# Interface replacements in an antibody Fv against a mycobacterial TPR repeat-containing protein

Target sequence: MRLSCSEPRWPVLAAAERLPLTDREREIAMLISAGLSSRAIADRLHLSVRTVEGHIYRAMAKTGVSTRAGLIALLPRRQR

Starting Fv: VH: EVQLQQSGPELVKPGASVKMSCKASGYTFTSQDMHWVKQKPGQGLEWIGYIIPKRGLIKYNEKFKGKATLTSDKSSSTAYMELSSLTSEDSAVYYCARLAMNNYWGQGTLVTVSA VL: DIVMTQSPATLSVTPGDRVSLSCRASQSVETAVHWYRQKSHESPRLLIKYGYILASGIPSRFSGSGSGSDFTLSINSVEPEDVGVYYCQNSYSDTLTFGSGTKLEIK

The predicted pose of the binder on its target:
Amino acid sequence: MRLSCSEPRWPVLAAAERLPLTDREREIAMLISAGLSSRAIADRLHLSVRTVEGHIYRAMAKTGVSTRAGLIALLPRRQR
Amino acid sequence: EVQLQQSGPELVKPGASVKMSCKASGYTFTSQDMHWVKQKPGQGLEWIGYIIPKRGLIKYNEKFKGKATLTSDKSSSTAYMELSSLTSEDSAVYYCARLAMNNYWGQGTLVTVSA
Amino acid sequence: DIVMTQSPATLSVTPGDRVSLSCRASQSVETAVHWYRQKSHESPRLLIKYGYILASGIPSRFSGSGSGSDFTLSINSVEPEDVGVYYCQNSYSDTLTFGSGTKLEIK
Repeated sequence: MRLSCSEPRWPVLAAAERLPLTDREREIAMLISAGLSSRAIADRLHLSVRTVEGHIYRAMAKTGVSTRAGLIALLPRRQR
Repeated sequence: EVQLQQSGPELVKPGASVKMSCKASGYTFTSQDMHWVKQKPGQGLEWIGYIIPKRGLIKYNEKFKGKATLTSDKSSSTAYMELSSLTSEDSAVYYCARLAMNNYWGQGTLVTVSA
Repeated sequence: DIVMTQSPATLSVTPGDRVSLSCRASQSVETAVHWYRQKSHESPRLLIKYGYILASGIPSRFSGSGSGSDFTLSINSVEPEDVGVYYCQNSYSDTLTFGSGTKLEIK
């Protein structure tokens, strides 16, 4: 049951639809929201840790946030 | 060039409120976070919170909930912070800032709370 | 909250010295640590972002290293203009925190 997750009708959908992320940047951002460290993501995606961090950095720049937590807050709610 | 121009110094009495401004230029104000930072005289930096104007997203440091209120005016590209129920502990310079990769700081607004 | 502990509190050096400033986080912040210098009566200025990336316009005598919980800012040859207070700051968690600062003085 999705408790408090009624997606905010307009702002959240518009934000998710307008996030100018590449497929790789979105994939990495979703893995961060799932709690994976940069090392775990790098291992999973067969990238270096610095490459993963570079994607996170670019995703933050494109979305206008200055923190990892801020980036996560822009993504659709995640189910376990 | 990015510029963050803050309002001038404020001398206020205990118990009052004060609202300061931070006018942004040279970047897309509405879609990016704007942070606020406190610095008491001769002391370090303390993060207050941020606002993303277009998304209506506001995050506060728990220590400043109830003390600080962040707002913005998208049409004038201006962020605001209001401090309420002022005490001498609120006497500080307050900065607005873009942090991390797009790092820019305002010049600071000095607030002096004097009985 | 993640506590950022800086040492030493004050460092007095001679121009040309190599110096290292320490910043330790109370838990791992991966590389989400940034370094600032604040000169007297000025706003802070970013020097190093994400642990090791030199910010635009910052001289190459500045460098950063570390990951996890221990971070270092190095100046390989201090110049008189480097006087100021140096802060580290984490951007890993919801609440951003700054270290207490290291004051760099020239003898």

The target was a TPR repeat-containing protein from Mycobacteriaceae, possibly a single domain. The site comprised its Gly64–Thr67 loop and neighboring helices. Heavy chain (HC) and light chain (LC) residues are numbered sequentially along each chain. All structures and outcomes were computed, not measured. Each round altered the best design so far, called the template.

## LC Y92T

LC Tyr92 packed against target Arg68. With threonine, the predicted verdict was severely impaired binding. No reliable pose emerged, perhaps because threonine cannot offer arginine a broad aromatic face.

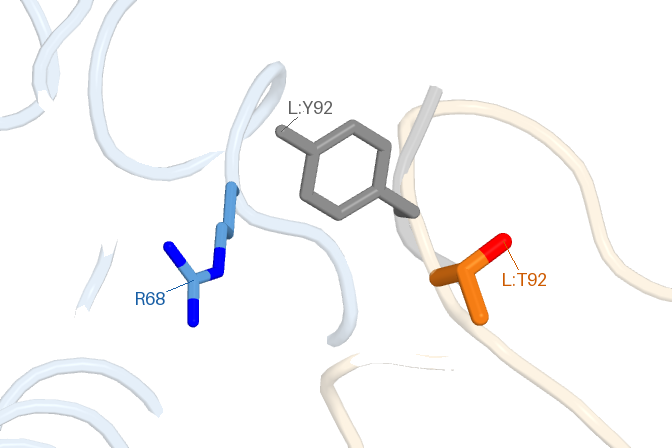
LC Y92T beside target Arg68, with the old side chain gray, the new one orange and target residues blue. In every panel, a dashed line is a polar contact in that particular model; the text goes by what most predictions agree on, which may be fewer bonds.

## HC A100V/LC L96Q

HC Ala100 rested on target Ser66, and LC Leu96 on Thr67. The pair was expected to weaken binding. The complex could not be placed confidently; either valine's bulk or glutamine's polarity may have disturbed packing against the loop.

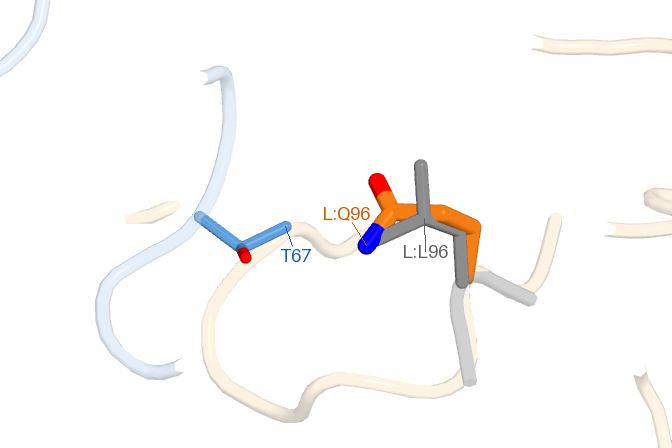
LC L96Q beside target Thr67.

## HC R98I/LC L96W

HC Arg98 grazed target Gly64 and Ser66, while LC Leu96 contacted Thr67. In silico, this looked like a major downgrade. No dependable pose was found. Tryptophan may have crowded the loop, though this round alone could not separate the replacements.

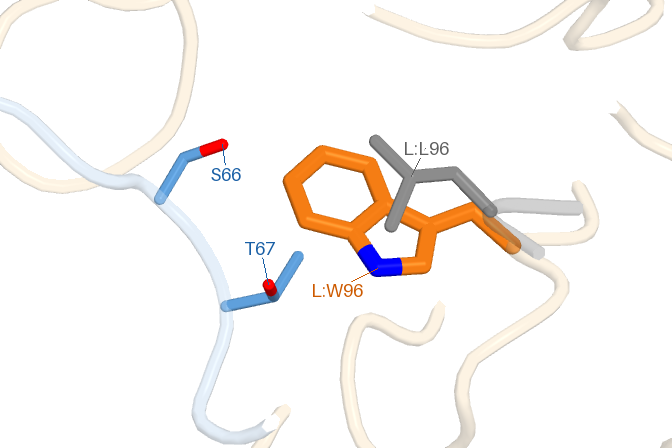
LC L96W beside target Ser66 and Thr67.

## HC R98I

HC Arg98, at the fringe of target Gly64 and Ser66, was next replaced alone. No effect on affinity was expected, and the template was retained. Isoleucine made no persistent target contact. This tolerance implicated LC Trp96 in the preceding loss.

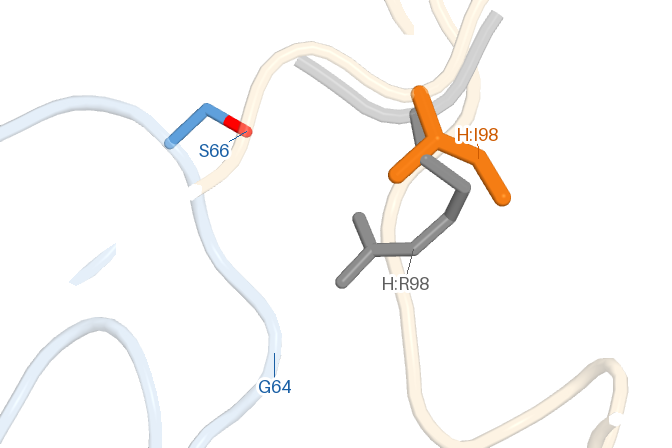
HC R98I near target Gly64 and Ser66.

## HC R55F

HC Arg55 lay against target Leu74. The phenylalanine variant was predicted to bind much less strongly. It yielded no trustworthy pose, and the contacts did not explain why a ring fared so poorly beside leucine.

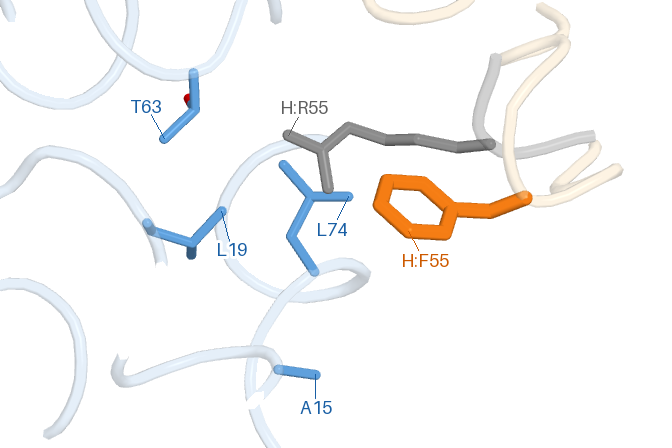
HC R55F with target Ala15, Leu19, Thr63 and Leu74.

## LC E30R

LC Glu30 hydrogen-bonded to target Ser38 and formed a salt bridge with Arg68, although it also sat near acidic Glu53. With arginine, the computed verdict was severe impairment. The pose became uncertain, plausibly because charge reversal turned attraction to Arg68 into repulsion.

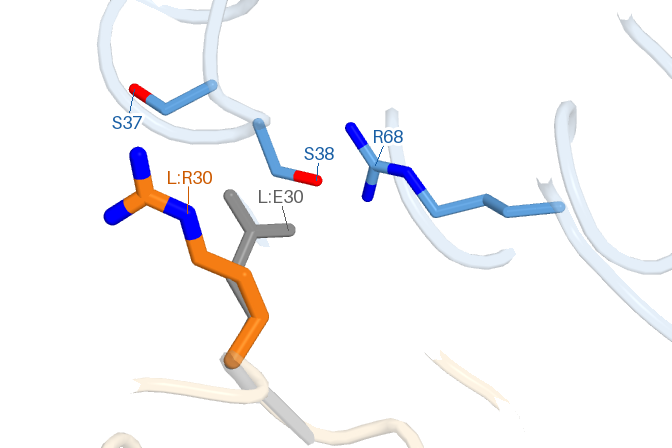
LC E30R laid onto the earlier pose, with target Ser37, Ser38 and Arg68.

## HC M101L/LC L96I

HC Met101 packed on target Tyr57 and Ala61, and LC Leu96 on Thr67. The pair was expected to leave binding about as it was, and was not adopted. HC Leu101 only brushed its neighbors, while LC Ile96 kept the Thr67 contact. New hydrogen bonds from LC Tyr92 to target Arg68 and Ala69 may have offset the looser packing.

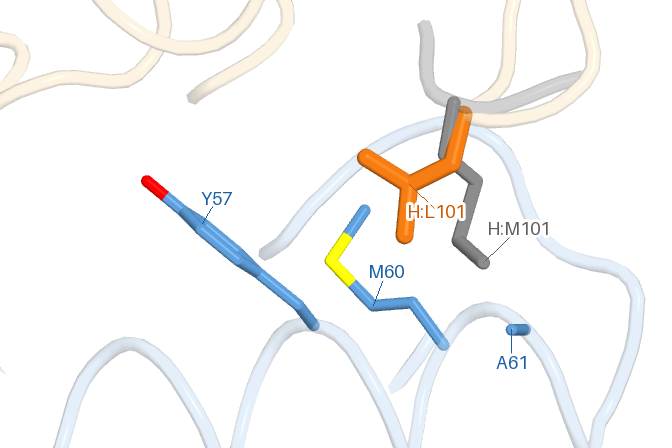
HC M101L with target Tyr57, Met60 and Ala61.

## LC A32L

LC Ala32 had no stable contact with the target. In silico, leucine looked like an upgrade, and the variant became the template. It reached target Tyr57, Met60 and Arg68, probably filling nonpolar space that alanine had left empty. LC Tyr92 gained a backbone hydrogen bond with target Ala69, while LC Thr31 lost its bond to Glu53.

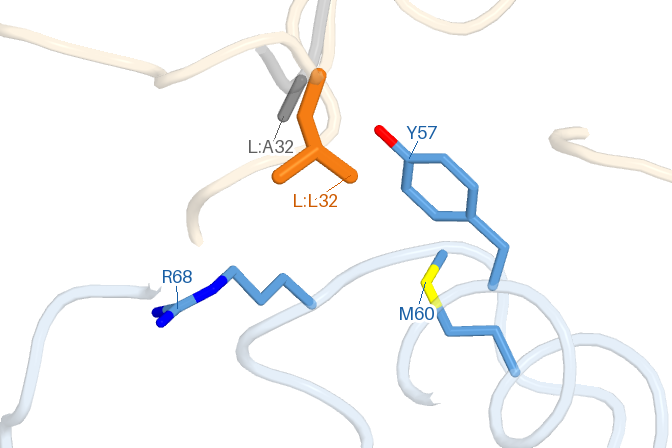
LC A32L with target Tyr57, Met60 and Arg68.

## HC I52L

HC Ile52 lightly touched target Val65 and Leu74. The predicted effect of leucine on affinity was beneficial, and it was carried forward. Its contacts stayed light but extended to target Thr63 and Gly64. HC Leu57 gained packing on target Ala73, whereas HC Gln32 and Ala100 lost packing on the loop. Altered branching may have reseated the HC, but the contacts gave no clear explanation.

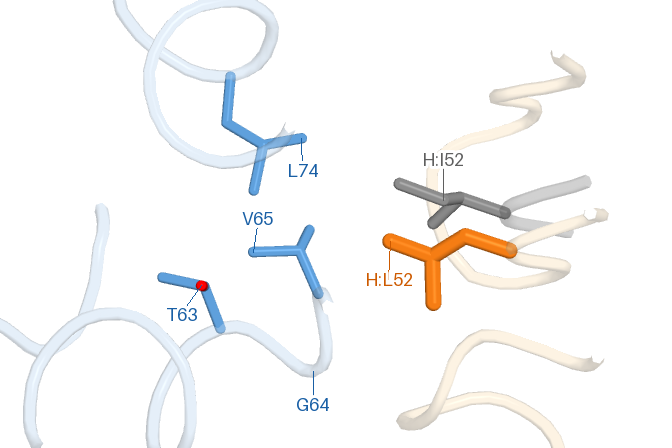
HC I52L with target Thr63, Gly64, Val65 and Leu74.

## HC L99F/LC S91R

HC Leu99 skimmed target Ser66; LC Ser91 packed on Thr67 and shared a backbone hydrogen bond with Arg68. The variant was predicted to bind about as strongly, so the template stood. HC Phe99 remained peripheral. LC Arg91 kept the backbone bond and added one to target Ser66, but HC Asp33 and His35 lost packing there, suggesting an even trade.

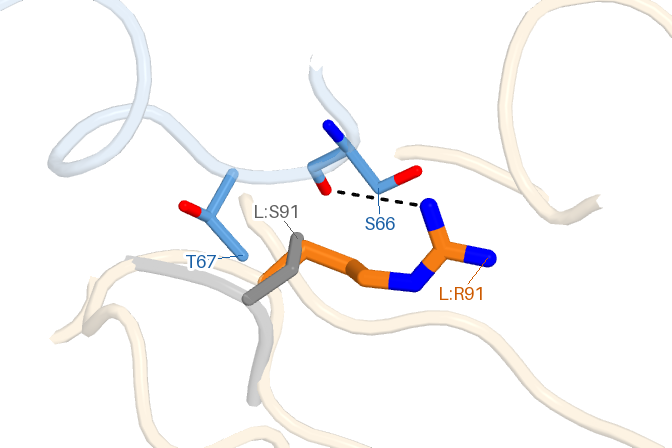
LC S91R beside target Ser66 and Thr67.

## HC R55Y/M101N

HC Arg55 contacted target Leu74, and HC Met101 now packed only on Ala61. The predicted verdict was improvement, and both replacements entered the template. HC Tyr55 spanned target Leu19 and Leu74, HC Asn101 retained Ala61, and HC Ala100 regained Ser66. Broader nonpolar packing may have helped, but neither replacement was isolated. Since phenylalanine had fared badly at HC 55, a ring alone seemed insufficient; the hydroxyl, the partner replacement or the newer template could have mattered.

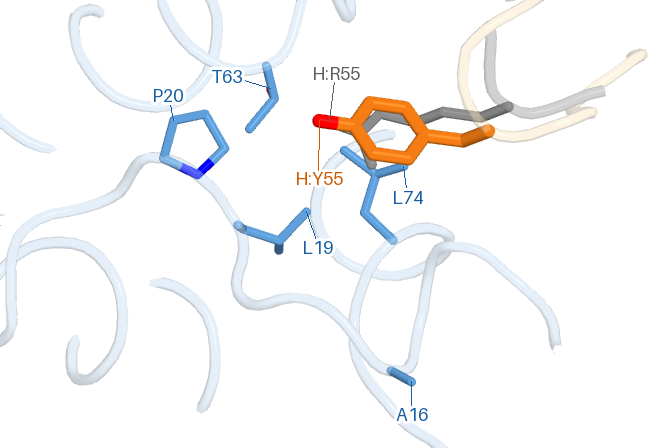
HC R55Y with target Ala16, Leu19, Pro20, Thr63 and Leu74.

## LC S91T

LC Ser91 rested on target Thr67 and bonded to the Arg68 backbone. Threonine was expected to leave binding essentially unchanged, and was not kept. Both contacts persisted, consistent with a conservative replacement and a bond made through the main chain.

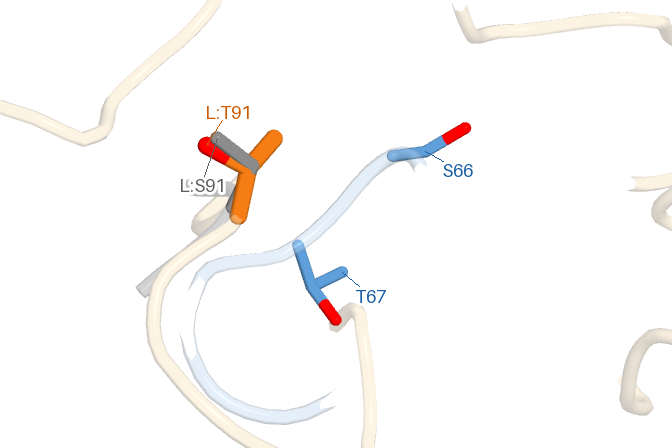
LC S91T beside target Ser66 and Thr67.

## LC G51A

LC Gly51 made no lasting target contact. In silico, alanine looked like a wash, and the template stayed. The added methyl also remained out of contact, and a restored hydrogen bond from LC Thr31 to target Glu53 brought no evident gain.

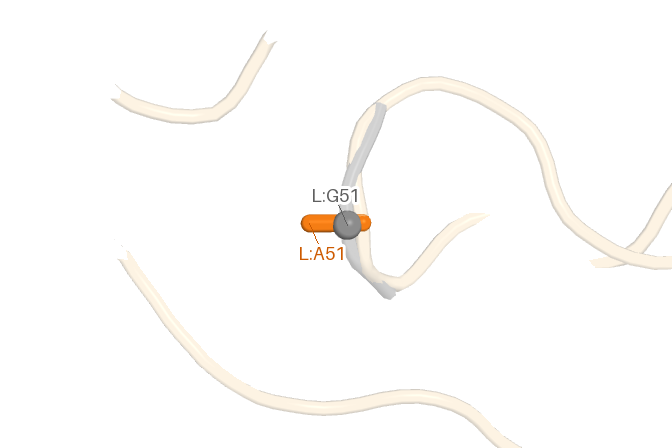
LC G51A, with no target residue close enough to be drawn.

## LC E30V/D94Q

LC Glu30 bonded to target Ser38 and Arg68, while LC Asp94 packed on Ala69. The computed effect on affinity was detrimental. LC Val30 merely packed on target Glu53, and LC Gln94 scarcely reached Ala69. Losing the salt bridge and hydrogen bonds was a likely cause, in keeping with E30R, although D94Q may have contributed.

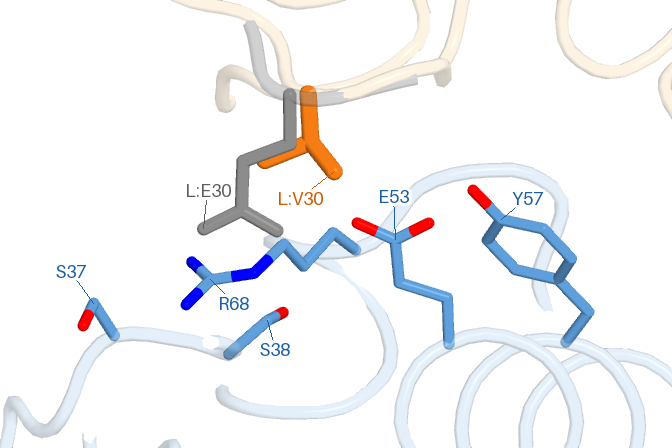
LC E30V with target Ser37, Ser38, Glu53, Tyr57 and Arg68.

## HC Y55E/LC S91A

HC Tyr55 covered target Leu19 and Leu74; LC Ser91 engaged Thr67 and the Arg68 backbone. This variant was predicted to bind less strongly. HC Glu55 lost Leu19, and LC Ala91 lost Thr67 while keeping its backbone bond. Reduced packing at either position, or a carboxylate beside leucines, could account for the decline.

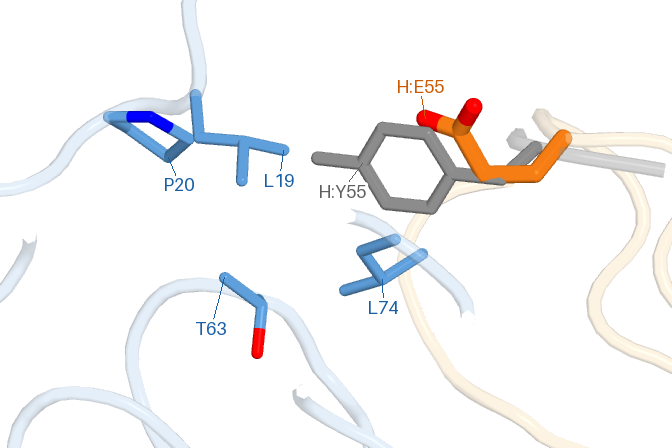
HC Y55E with target Leu19, Pro20, Thr63 and Leu74.

## The final design and the target's preferences

The best design carried HC I52L/R55Y/M101N and LC A32L. It was predicted to bind far better than the starting Fv, with moderate confidence in the interface.

Final Fv: VH: EVQLQQSGPELVKPGASVKMSCKASGYTFTSQDMHWVKQKPGQGLEWIGYILPKYGLIKYNEKFKGKATLTSDKSSSTAYMELSSLTSEDSAVYYCARLANNNYWGQGTLVTVSA VL: DIVMTQSPATLSVTPGDRVSLSCRASQSVETLVHWYRQKSHESPRLLIKYGYILASGIPSRFSGSGSGSDFTLSINSVEPEDVGVYYCQNSYSDTLTFGSGTKLEIK

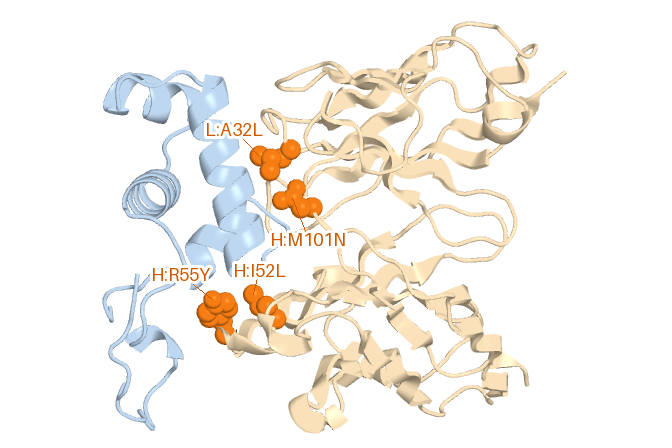
The final complex, with the target pale blue, the binder pale orange and changed side chains as orange spheres.

The predictions favored surrounding target Arg68 with an acid at LC 30, an aromatic ring at LC 92 and leucine at LC 32, which also covered Tyr57 and Met60. The target's Gly64–Thr67 loop was held by hydrogen bonds from HC Gln32 and Asp33, neither of them varied, and by packing from small HC Ala100 and a medium aliphatic residue at LC 96. Leucine was preferred at HC 52. Tyrosine at HC 55, over target Leu19 and Leu74, was favored together with HC Asn101.

HC 98, LC 51 and LC 91 accepted some changes without predicted gain. The models argued most strongly against arginine at LC 30, threonine at LC 92, phenylalanine at HC 55 and, by inference, tryptophan at LC 96.